This site on a hemerythrin-like metal-binding protein from Cyanophyceae poses a problem of mixed chemistry. Its helices carry acids and bases side by side, with leucines, alanines and aromatic rings among them. An antibody Fv has to cover the greasy parts while compensating any charges it takes out of water.

Target sequence: MNLLVWTTDYESGYASIDQQHQNLLQLLNHLSQAISDRAETDTLQLILNELELETLNHFRDEEKLMGANNYPGYLCHRAAHDNVEREVAKFVAAFATNPDNLNQESLATFSQLILDHICQEDLPMLQSLNSPDPAENELTAANLF

Starting Fv: VH: QVQLQESGAEVMKPGASVKISCKATGYTFTKYYVEWMKQRPGGGLEYIGEIDPTNGEQYYNEKFKGKATFTADTSSNTAYMQLSSLTSEDSAVYYCARGPSTLEYWGQGTTLTVSS VL: DIELTQSPATLSVTPGDSVSLSCRASQSDVVTSHWYQQKSHEPPRLLIKYAEFLMSGIPSRFSGSGSGTDFTLSINSVETEDFGMYFCGQADLDLYTFGGGTKLEIK

All structures and binding effects here are computed, not measured. Numbering is sequential along each chain rather than by an antibody scheme. Binder residues are marked heavy or light, and the parent is the best design at that point.

## Mutant 1: light Y50→P

Light Y50, in CDR-L2, hydrogen bonds to target E85 and lies against target E85, R86 and A89. The proline mutant is one to drop, as it is predicted to bind far worse.

It has no reliable docked structure to read contacts from. Proline removes both ring and hydroxyl, and may also distort the loop.

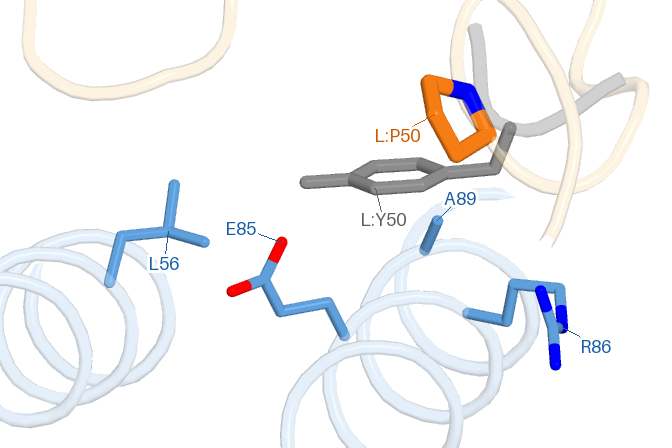
Light Y50→P laid onto the parent's pose, with the old side chain gray, the new one orange, and target L56, E85, R86 and A89 blue. Throughout, dashed lines are the polar contacts of just the one model drawn; a bond that most other predictions lack is treated as absent in the text.

## Mutant 2: heavy E50→Y

Heavy E50, in CDR-H2, forms salt bridges with target R60 and K64. In predicted binding, the tyrosine swap falls far short of the parent.

The modelled placement is uncertain. The likely trouble is that a bulky neutral ring cannot replace a carboxylate beside these positive charges.

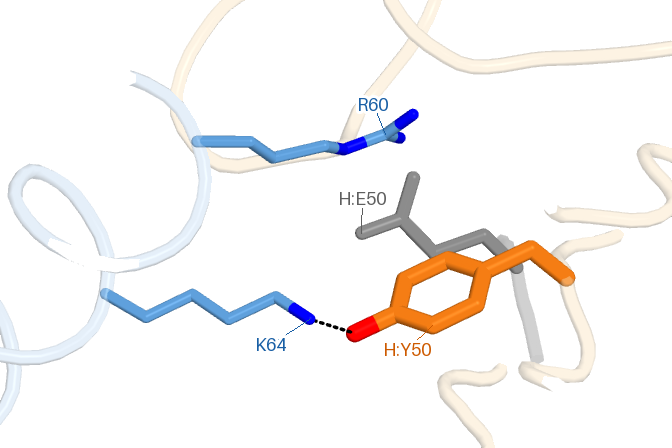
Heavy E50→Y with target R60 and K64.

## Mutant 3: heavy P100→V

Heavy P100, in CDR-H3, rests against target L56 and R60. Swapping in valine helps computed binding, and this mutant becomes the parent.

The valine keeps the contact with target L56. Elsewhere, light D94 gains a salt bridge to target K64, and heavy Y33 loses its hydrogen bond to target D61. Valine adds no partner of its own, so the benefit may come from freeing the backbone while staying nonpolar.

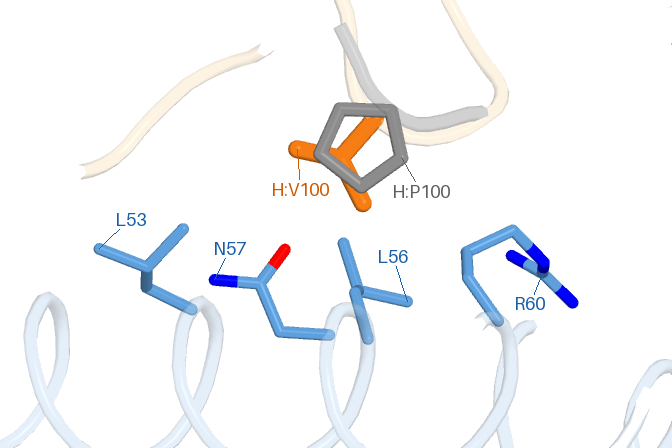
Heavy P100→V with target L53, L56, N57 and R60.

## Mutant 4: light V31→E

Light V31, in CDR-L1, only grazes target D82. The sequence with glutamate is predicted to bind about as tightly, so the parent stays.

The glutamate just brushes target D82 and R86, while heavy K31 picks up a salt bridge to target E50. With an acid and a base both at the limit of its reach, the new charge probably counts for little.

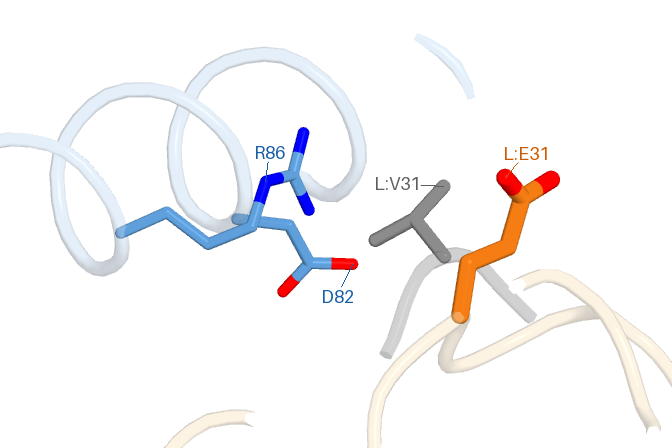
Light V31→E with target D82 and R86.

## Mutant 5: light F53→E

Light F53, in CDR-L2, covers target A89 and K90. The glutamate mutant is discarded, with far worse predicted binding.

No trustworthy complex emerges. An acid near a lysine looks attractive on paper, but the ring probably works by burying the alanine methyl and the lysine's hydrocarbon stem, which a carboxylate does poorly.

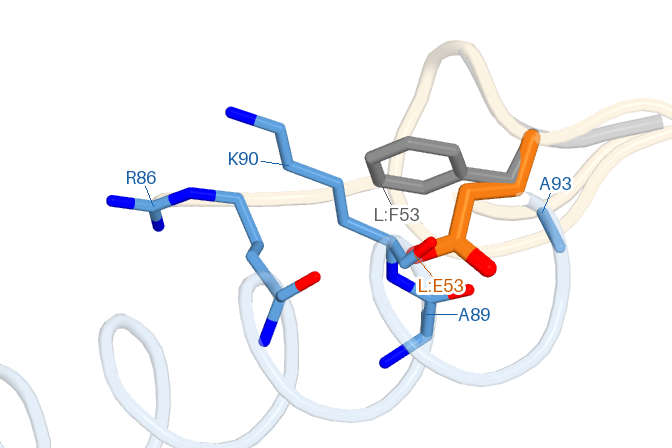
Light F53→E laid onto the parent's pose, with target R86, A89, K90 and A93.

## Mutant 6: heavy Y33→S

In the parent, heavy Y33 of CDR-H1 leans on target K64 and hydrogen bonds to it. The serine swap outperforms the parent in modelled binding and is carried forward.

Serine makes no lasting contact with the target, so the contacts don't explain the gain. Possibly the ring was crowding target K64, which has acidic partners available anyway.

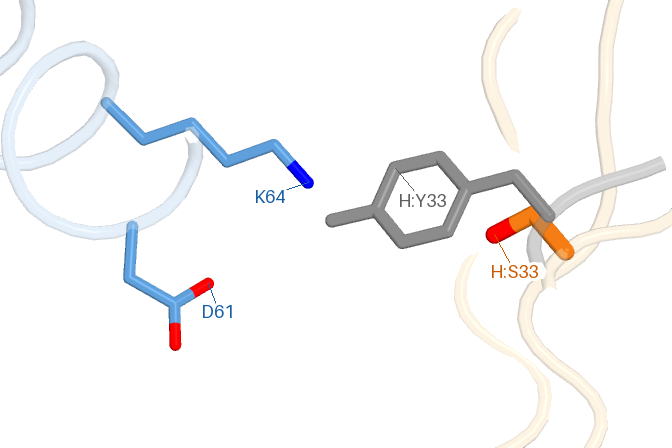
Heavy Y33→S with target D61 and K64.

## Mutant 7: heavy S101→Y

Heavy S101, in CDR-H3, hydrogen bonds to target R60. Tyrosine here improves predicted binding, and joins heavy V100 and heavy S33 in the parent.

The new side chain nestles among target L56, F59, R60, E63, R78 and E85, hydrogen bonding to target E63 and the backbone of target R60. Light L93 gives up a contact with target E63. Tyrosine seems to suit this space between helices because the ring fills room that serine left empty while still offering a polar group.

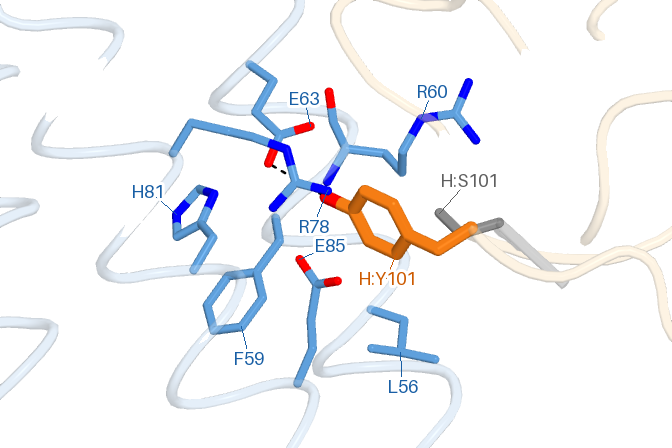
Heavy S101→Y with target L56, F59, R60, E63, R78, H81 and E85.

## Mutant 8: light V30→E

Light V30, in CDR-L1, sits against target R78 and A79. With glutamate there, the expected grip on the target is essentially unchanged, and the parent keeps valine.

The glutamate touches target A79 but loses target R78, forming no salt bridge with it. Heavy V100 adds a contact with target N57. These small shifts may simply cancel.

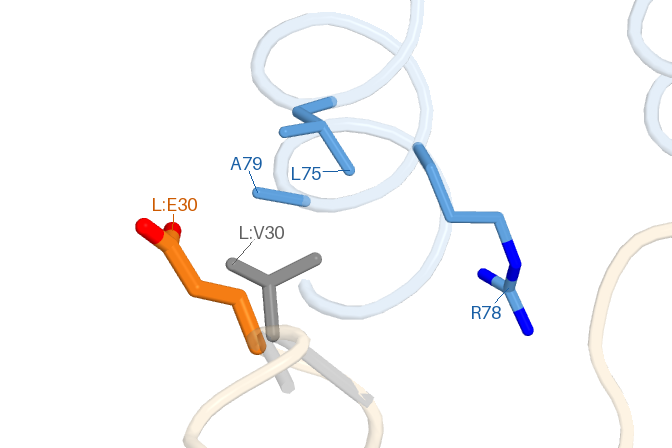
Light V30→E with target L75, R78 and A79.

## Mutant 9: light V31→S

In the current parent, light V31 lies against target R78. The serine mutant brings no real gain or loss in predicted binding and is not kept.

Serine hydrogen bonds to target R78, as does heavy Y101, and heavy V100 reaches target N57. However, target R78 loses its backbone hydrogen bond with light A91 and its salt bridge with light D92. The arginine appears to trade partners for no net benefit.

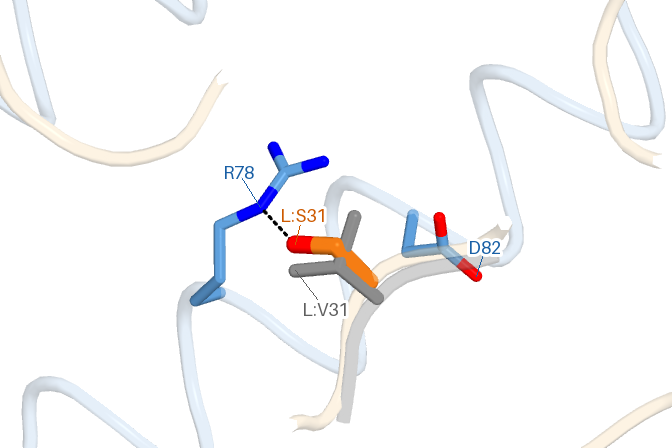
Light V31→S with target R78 and D82.

## Mutant 10: heavy D52→L

Heavy D52, in CDR-H2, makes only glancing contact with target K64. The leucine swap roughly matches the parent in computed binding, so aspartate stays.

Leucine finds no consistent partner. This acid probably lies too far out to matter, unlike heavy E50 near the same lysine.

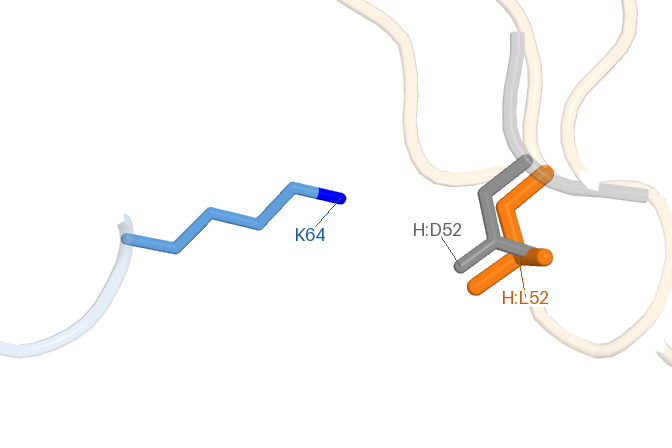
Heavy D52→L with target K64.

## Mutant 11: light V31→W

Here a large indole replaces light V31 and its contact with target R78. The swap neither helps nor hurts predicted binding appreciably, and the parent stands.

Tryptophan keeps that contact and extends to target L75. Since glutamate, serine and tryptophan all come out level with valine, this is likely a rim position with room to spare.

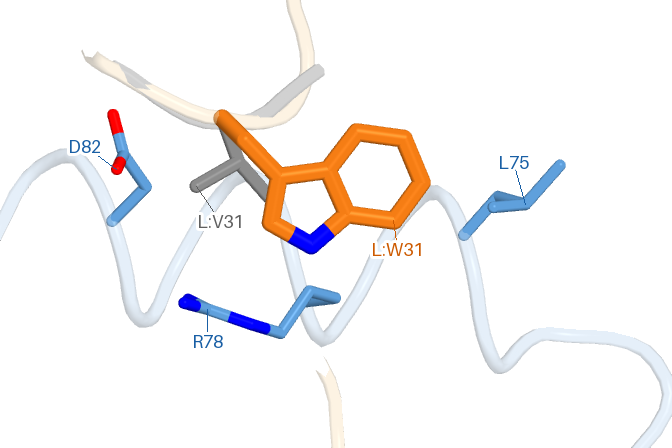
Light V31→W with target L75, R78 and D82.

## Mutant 12: light Y50→W

Light Y50 still hydrogen bonds to target E85 and lies across target E85, R86 and A89. The sequence with tryptophan is predicted to bind more loosely and is set aside.

The indole contacts target E85 and A89, and there is a backbone hydrogen bond with target R86, but the tyrosine's bond to target E85 is gone. Light T32 loses its hydrogen bonds to target D82. Heavy Y101 leaves target R78 and bonds to target E85, while heavy V100 touches target N57. The larger ring seems to preserve some packing at the price of unsettling its neighbors.

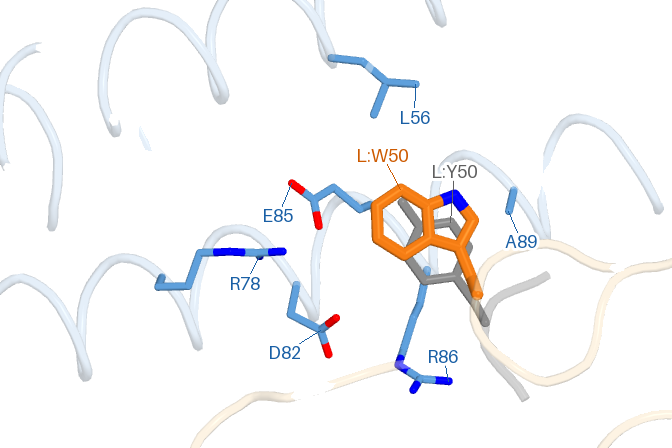
Light Y50→W with target L56, R78, D82, E85, R86 and A89.

## Mutant 13: light Y50→K

This swap puts a flexible cation where light Y50 meets target E85, R86 and A89. The lysine mutant is dropped, with binding modelled as far worse.

Lysine does form salt bridges with target D82 and E85. Heavy Y101 also bonds to target E85, heavy V100 meets target N57, and light V31 meets target D82. Against that, heavy E50 loses its bridge to target R60, heavy Y101 comes off target R78, and light T32 loses its backbone bond with target D82.

Taken with proline and tryptophan, this suggests the spot needs a ring of tyrosine's size and polarity. The new ion pairs may not repay the cost of shedding water.

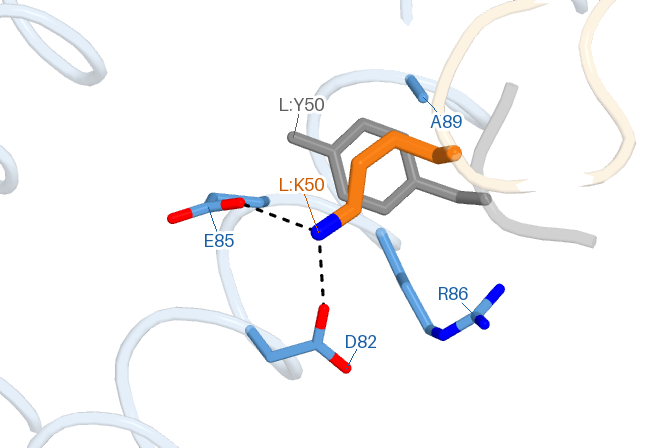
Light Y50→K with target D82, E85, R86 and A89.

## Mutant 14: light L93→I

Light L93, in CDR-L3, rests on target Y74. The isoleucine swap is about level with the parent in predicted binding, so leucine remains.

Isoleucine touches the same ring, which apparently accepts either branching pattern.

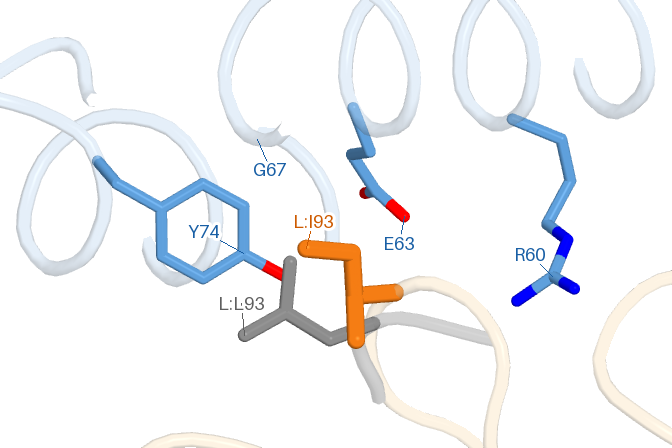
Light L93→I with target R60, E63, G67 and Y74.

## The resulting design

The best design carries heavy P100→V, heavy Y33→S and heavy S101→Y. It is predicted to bind far better than the starting Fv, and its interface is modelled with confidence.

Final Fv: VH: QVQLQESGAEVMKPGASVKISCKATGYTFTKYSVEWMKQRPGGGLEYIGEIDPTNGEQYYNEKFKGKATFTADTSSNTAYMQLSSLTSEDSAVYYCARGVYTLEYWGQGTTLTVSS VL: DIELTQSPATLSVTPGDSVSLSCRASQSDVVTSHWYQQKSHEPPRLLIKYAEFLMSGIPSRFSGSGSGTDFTLSINSVETEDFGMYFCGQADLDLYTFGGGTKLEIK

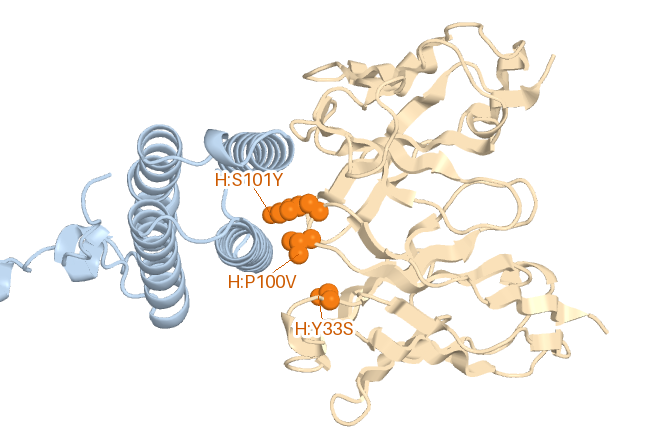
The whole final complex, with the target pale blue, the binder pale orange, and the side chains that differ from the start as orange spheres.

## What this target wants

The predictions favor well-fitted aromatic rings against the helices. That means tyrosine at heavy 101, between target L56, F59, R60 and R78, tyrosine at light 50 over target E85, R86 and A89, and phenylalanine at light 53 on target A89 and K90. They also favor an acid at heavy 50 facing target R60 and K64, valine over proline at heavy 100, and the small serine over tyrosine at heavy 33.

Light K49, light D92 and light D94 pair with target E52, R78 and R60 respectively, though no mutant tests their worth. Light 30, light 31, light 93 and heavy 52 tolerate the swaps tried without a predicted gain.

The predictions argue against trading the CDR-L2 rings for charges, even apparently complementary ones, against proline or a larger ring at light 50, and against replacing the heavy 50 acid with a bulky neutral side chain.